An arginine on a helix of the target, a TRASH domain-containing protein from Gimesia, marked one edge of the binding site, facing acidic side chains of an antibody Fv. Every structure and outcome below came from a structural model and remains an unverified prediction.

Target sequence: MPNAVQAPSIPAGMEGIAQLSATDQVAALRQRTCPVTQEPLGSMGKPIRVTVGGQSIFVCCEGCVAAVKRNPDKYLRGASTRQHSIIR

Starting binder: VH: EVQLVQSGAEVKKPGESLKISCQAFGYEFDENAIEWIRQMPGQGLEWIGLIFPYSSKTNYNENFKGQATLSADKSSSTAYLQWSSLKASDTAMYFCARNPPAFPSAKNSHYWGQGTMVTVSS VL: DVVMTQTPLSLPVTPGEPASISCTSGQSLLLSNGTNRLHWYLQKPGQSPKLLIYKASNRASGVPDRFSGSGSGTDFTLKISRVEAEDVGVYFCSQSLKQSTTFGQGTKLEIK

Binder residues are labelled HC (heavy chain) or LC (light chain) and numbered sequentially along each; unlabelled residues are the target's. Each mutant was made from, and compared with, the parent sequence, meaning the best design up to that point.

## Mutant 1

When the binder took on HC S55→N and HC P101→L, its predicted engagement with the target was enhanced. In CDR-H2, asparagine packed against E62 where serine had made a hydrogen bond. In CDR-H3, leucine kept proline's contact with C61 and exchanged T37 and C64 for M44, a plausible hydrophobic partner. Their separate contributions were unknown, and both entered the parent sequence.

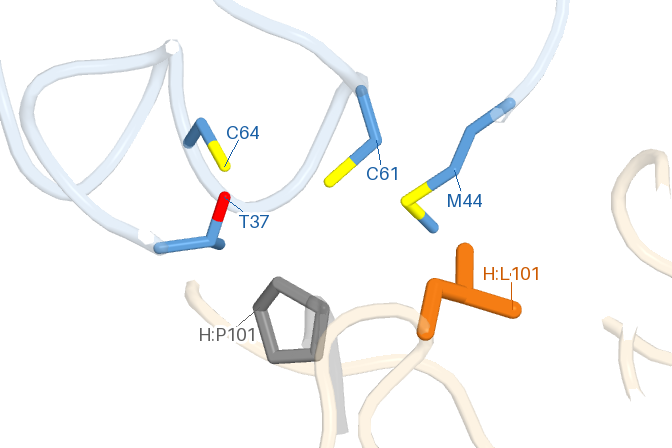
HC P101→L beside T37, M44, C61 and C64, with the old side chain gray, the new one orange and target residues blue. In every panel, a dashed line is a polar contact in that particular model; the text counts only contacts that most of the models share.

## Mutant 2

With HC E28→D and HC Y54→V, the modelled complex seemed far more loosely bound. The shorter acid in CDR-H1 only grazed R70, losing glutamate's packing and salt bridge. In CDR-H2, tyrosine had covered V65 and A66 and hydrogen-bonded to K69; valine met E62 and A66 instead. Both losses suggested insufficient reach.

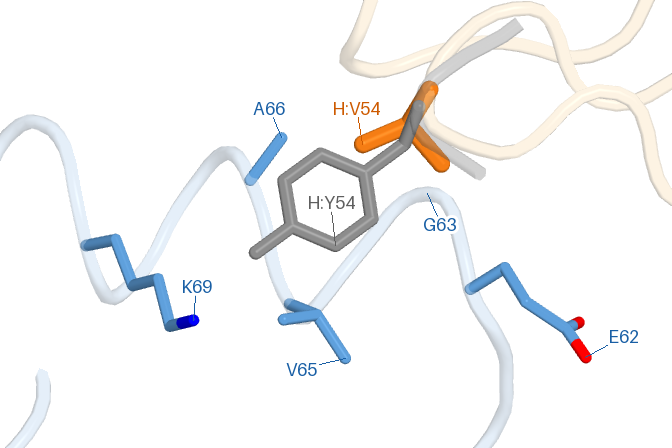
HC Y54→V with E62, G63, V65, A66 and K69.

## Mutant 3

HC Y54→D with LC L31→T seemed to diminish predicted affinity sharply. No reliable pose emerged, so the new contacts were unknown. Smaller, polar side chains were probably poor substitutes for the ring over V65 and A66 and the CDR-L1 leucine against P40.

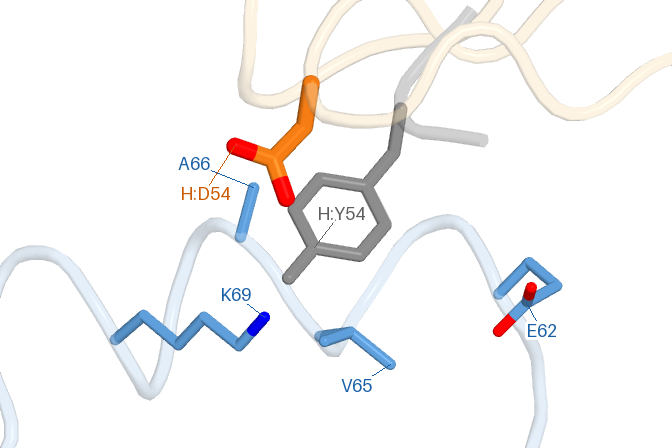
HC Y54→D with E62, V65, A66 and K69.

## Mutant 4

The HC E31→D, HC A102→P variant was predicted to bind much worse. Aspartate kept the salt bridge to R70 but lost glutamate's packing on A66, A67 and R70, hinting that charge alone was insufficient. Proline touched M44 where alanine had touched T37, and may also have constrained CDR-H3.

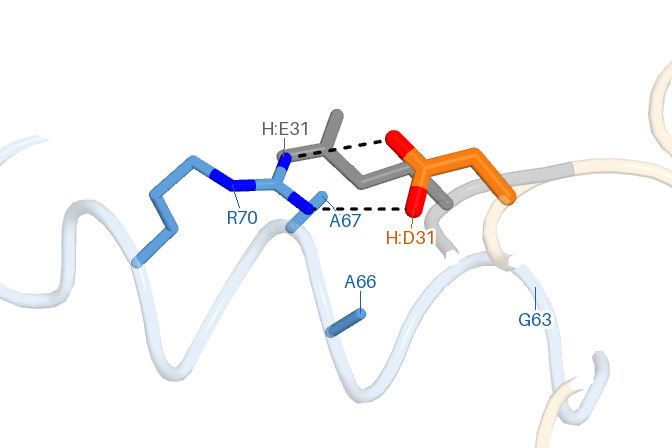
HC E31→D with G63, A66, A67 and R70.

## Mutant 5

Following HC K57→R and LC R37→Y, the complex showed impaired binding in the model. Arginine preserved lysine's packing and salt bridge with E62. In CDR-L1, tyrosine offered E39 a hydrogen bond in place of a salt bridge and lost the bond to S43, while LC L31 left P40. The light-chain mutation therefore looked the likelier cause.

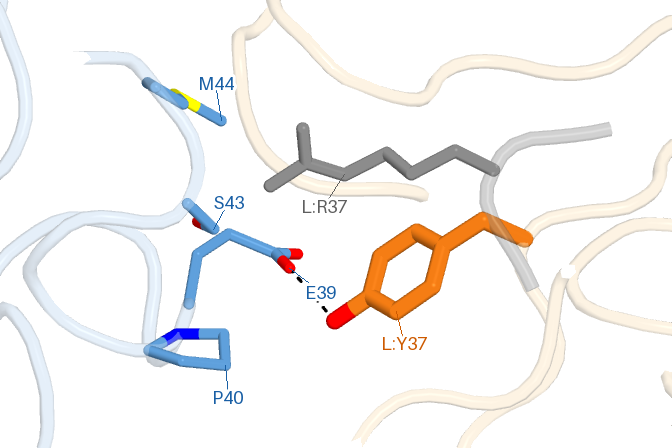
LC R37→Y with E39, P40, S43 and M44.

## Mutant 6

Computed ranking of HC E31→M with HC F103→K placed it far below the parent sequence. The model could not settle on a pose. Methionine could not reproduce the salt bridge to R70, and any attraction between lysine and E39, which phenylalanine had only brushed, apparently failed to compensate.

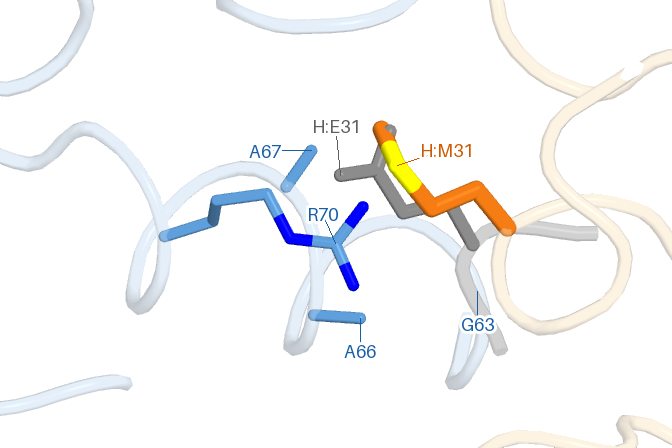
HC E31→M with G63, A66, A67 and R70.

## Mutant 7

When the binder took on HC D30→Y and LC L31→W, its expected engagement was severely impaired. Its placement became uncertain. Tyrosine removed an acid paired with R70, and tryptophan may have been too bulky for leucine's place against P40.

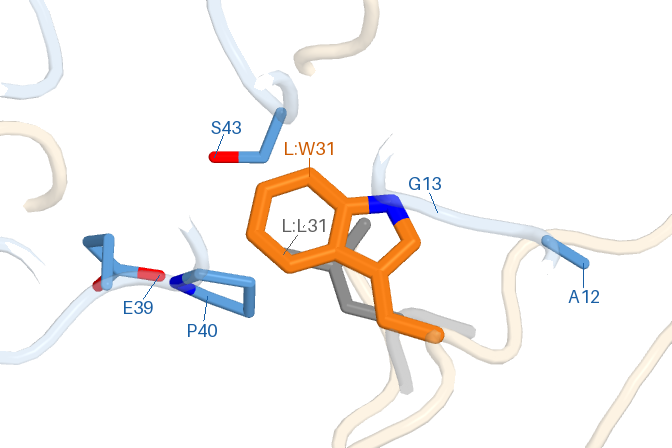
LC L31→W with A12, G13, E39, P40 and S43.

## Mutant 8

With HC E28→D and LC Q99→I, the predicted complex seemed more loosely bound. This time aspartate bridged to R70, though again without glutamate's packing. In CDR-L3, isoleucine still lay against M44 but lacked the amide that had hydrogen-bonded to its backbone. LC N33 also lost contact with P40.

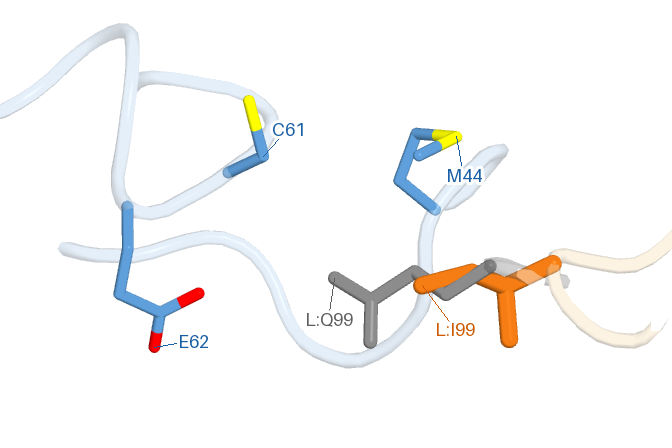
LC Q99→I with M44, C61 and E62.

## Mutant 9

LC R37→I alone seemed to diminish modelled affinity greatly. Arginine had formed a salt bridge with E39 and a hydrogen bond with S43, whereas isoleucine scarcely reached E39. This isolated mutation suggested that the target loop needed a long, polar partner, consistent with the milder loss in the tyrosine-bearing mutant 5.

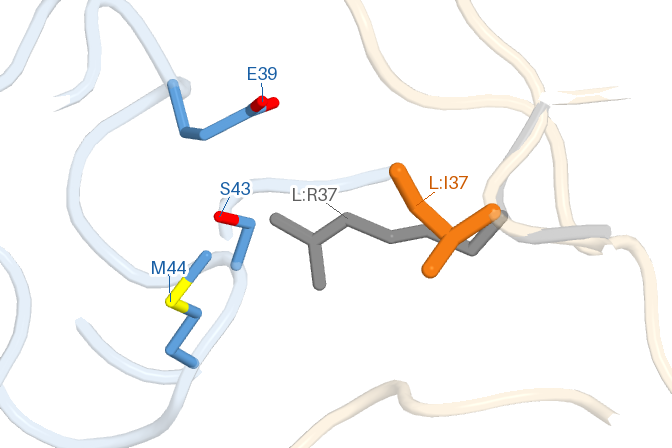
LC R37→I with E39, S43 and M44.

## Mutant 10

The HC D30→E, HC Y54→G variant bound much worse, according to the model. Despite keeping the charge, glutamate lost the R70 salt bridge and merely skimmed G63 and A66. Glycine, having no side chain, replaced none of tyrosine's contacts with V65, A66 and K69.

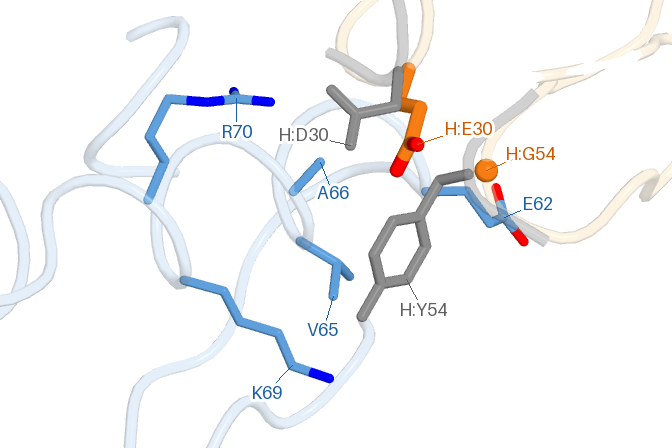
HC D30→E and HC Y54→G with E62, V65, A66, K69 and R70.

## Mutant 11

Following HC E31→W and HC F52→H, predicted binding was heavily impaired. There was no trustworthy pose to inspect. Tryptophan removed a charge partner of R70, while histidine put a smaller, more polar ring where CDR-H2 had packed on C61 and E62; either could have been responsible.

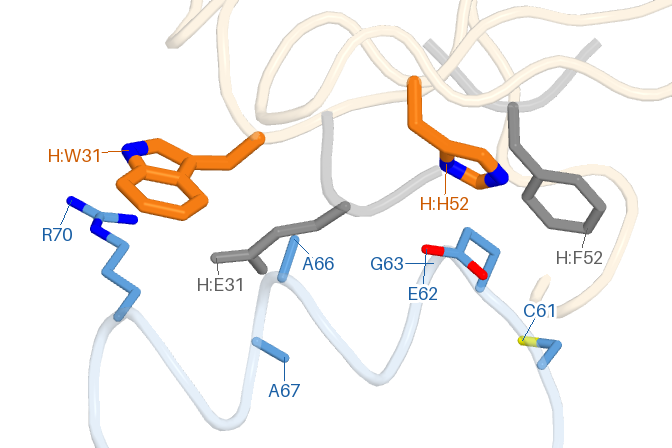
HC E31→W and HC F52→H with C61, E62, G63, A66, A67 and R70.

## Mutant 12

Computed ranking put HC D30→E with HC E31→D below the parent sequence. The swap conserved net charge, yet HC E30 lost the salt bridge to R70. HC D31 kept its own bridge but packed only on A67, giving up A66 and R70. Each position apparently needed an acid of a particular length.

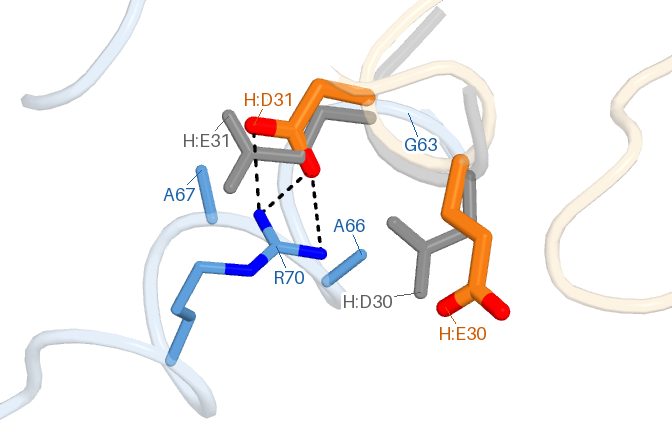
HC E31→D and HC D30→E with G63, A66, A67 and R70.

## Mutant 13

When the binder took on HC K57→V and LC S32→L, its predicted engagement was impaired. Valine still touched E62 but could not form lysine's salt bridge. Leucine packed on P11 and M14, where serine had lightly touched A12, G13, M14 and P40. The added hydrophobic contact perhaps failed to repay the lost charge pair.

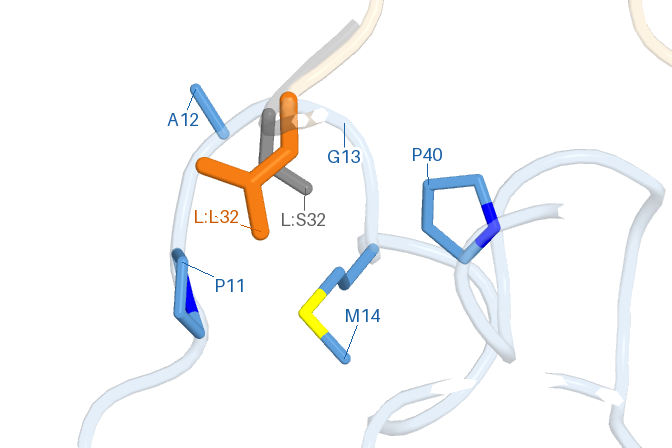
LC S32→L with P11, A12, G13, M14 and P40.

## Mutant 14

With HC E31→Y and LC N33→S, the complex seemed far more loosely bound in the model. No dependable pose was found. Tyrosine could not supply the negative charge facing R70, and serine shortened a side chain that had rested on P40.

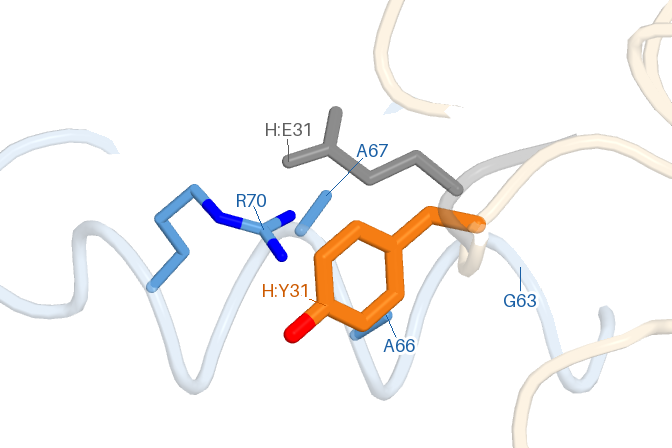
HC E31→Y, laid onto the parent sequence's pose, with G63, A66, A67 and R70.

## Mutant 15

HC E31→W with LC S32→F seemed to diminish expected affinity steeply. The pose was again unresolved. Phenylalanine may have crowded the loop around A12, but every mutant lacking an acid at HC 31 had failed to dock convincingly, pointing to the lost R70 salt bridge as a shared cause.

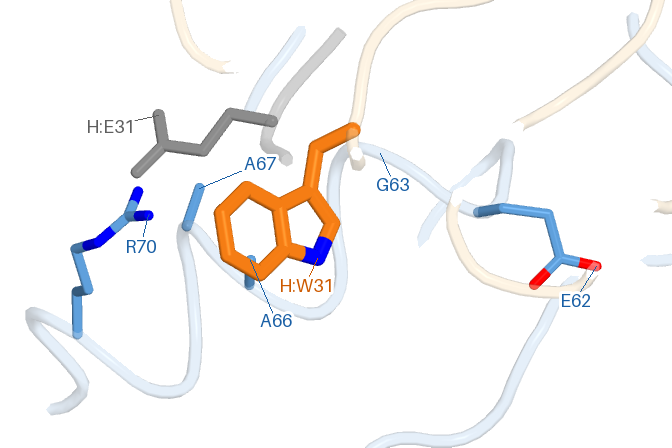
HC E31→W with E62, G63, A66, A67 and R70.

## Mutant 16

The HC E28→Y variant was predicted to bind better. Tyrosine gave up the salt bridge but still packed on R70, as aromatic rings often do against arginine. Together with the aspartate mutants, this suggested that packing mattered more than charge here. Elsewhere, HC F52 gained G63 and LC R37 gained a hydrogen bond to the S43 backbone, while HC E31 stopped packing on R70. This became the parent sequence.

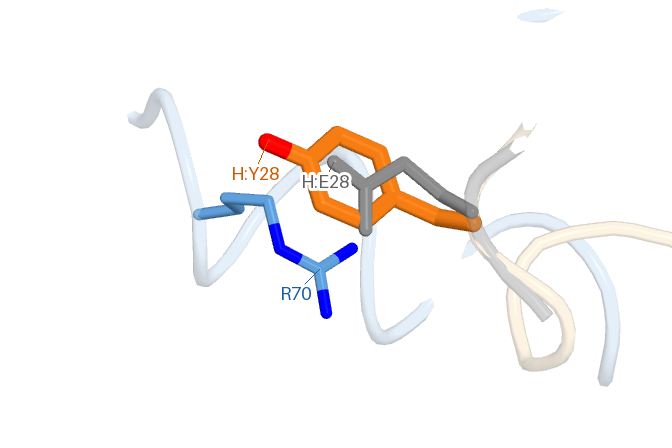
HC E28→Y with R70.

## Mutant 17

Following HC D30→A and HC F52→L, the modelled complex showed greatly impaired binding. Alanine lost both the R70 salt bridge and the packing on A66; leucine kept E62 and G63 but lost C61. LC L31 left P40, and LC R37 lost its bond to the S43 backbone. New contacts from HC F103 to C61 and from HC P104 to E39 and M44 apparently did not compensate.

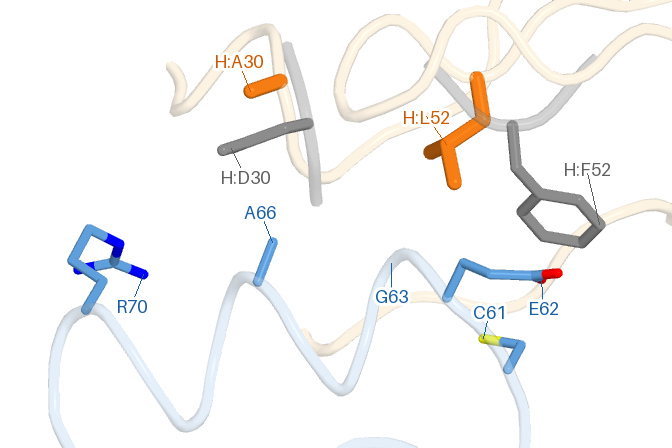
HC F52→L and HC D30→A with C61, E62, G63, A66 and R70.

## Mutant 18

Computed ranking of HC P100→L with HC A102→M placed it above the parent sequence. Alanine had hardly touched T37, whereas the long, flexible methionine packed against T37, M44, C61 and G63, plausibly filling a largely nonpolar patch. Neither residue at HC 100 made lasting target contact, though an indirect effect on CDR-H3 remained possible. HC L101 gained contact with E39, and LC N33 left P40. Both mutations were kept.

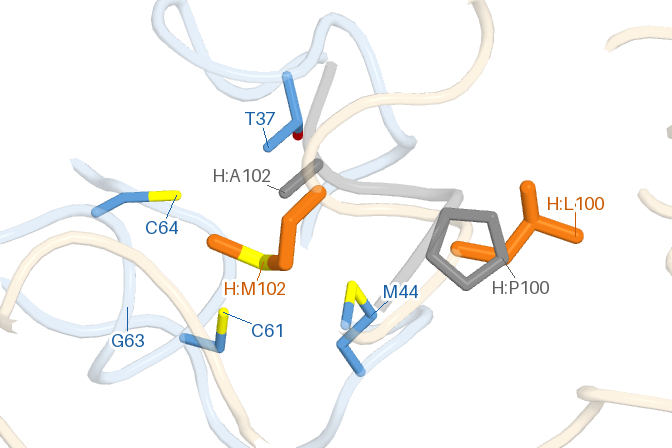
HC A102→M and HC P100→L with T37, M44, C61, G63 and C64.

## The design and its target

The best design overall carried HC E28→Y, HC S55→N, HC P100→L, HC P101→L and HC A102→M. It was predicted to bind far better than the starting binder, with a confidently modelled interface.

Final binder: VH: EVQLVQSGAEVKKPGESLKISCQAFGYYFDENAIEWIRQMPGQGLEWIGLIFPYNSKTNYNENFKGQATLSADKSSSTAYLQWSSLKASDTAMYFCARNLLMFPSAKNSHYWGQGTMVTVSS VL: DVVMTQTPLSLPVTPGEPASISCTSGQSLLLSNGTNRLHWYLQKPGQSPKLLIYKASNRASGVPDRFSGSGSGTDFTLKISRVEAEDVGVYFCSQSLKQSTTFGQGTKLEIK

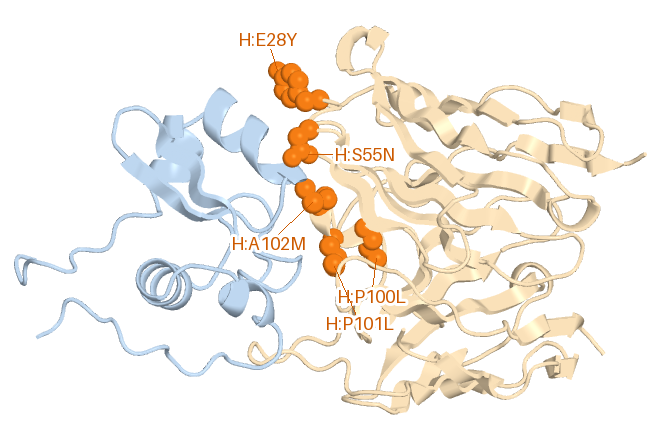
The whole final complex, with the target pale blue, the binder pale orange and side chains that differ from the start as orange spheres.

Along the target's helix, the predictions favored surrounding R70 with aspartate at HC 30, glutamate at HC 31 and tyrosine at HC 28. They also favored tyrosine at HC 54 for V65, A66 and K69, phenylalanine at HC 52 over C61 to G63, and a positive charge at HC 57 for E62.

Among the target's loops, they favored arginine at LC 37 for E39 and S43, supported by the untested LC K55 salt bridge to E39. Long hydrophobic side chains at HC 101 and HC 102 suited the surface around M44, with glutamine at LC 99 bonding to its backbone. Leucine at LC 31 covered P40, and a small serine at LC 32 bonded to A12.

Most mutations came in pairs, so these preferences were largely inferred. The predictions argued against removing or resizing the acids at HC 30 and HC 31, shrinking the CDR-H2 rings, adding bulky aromatics at LC 31 or LC 32, and leaving E39 or E62 without its charged partners.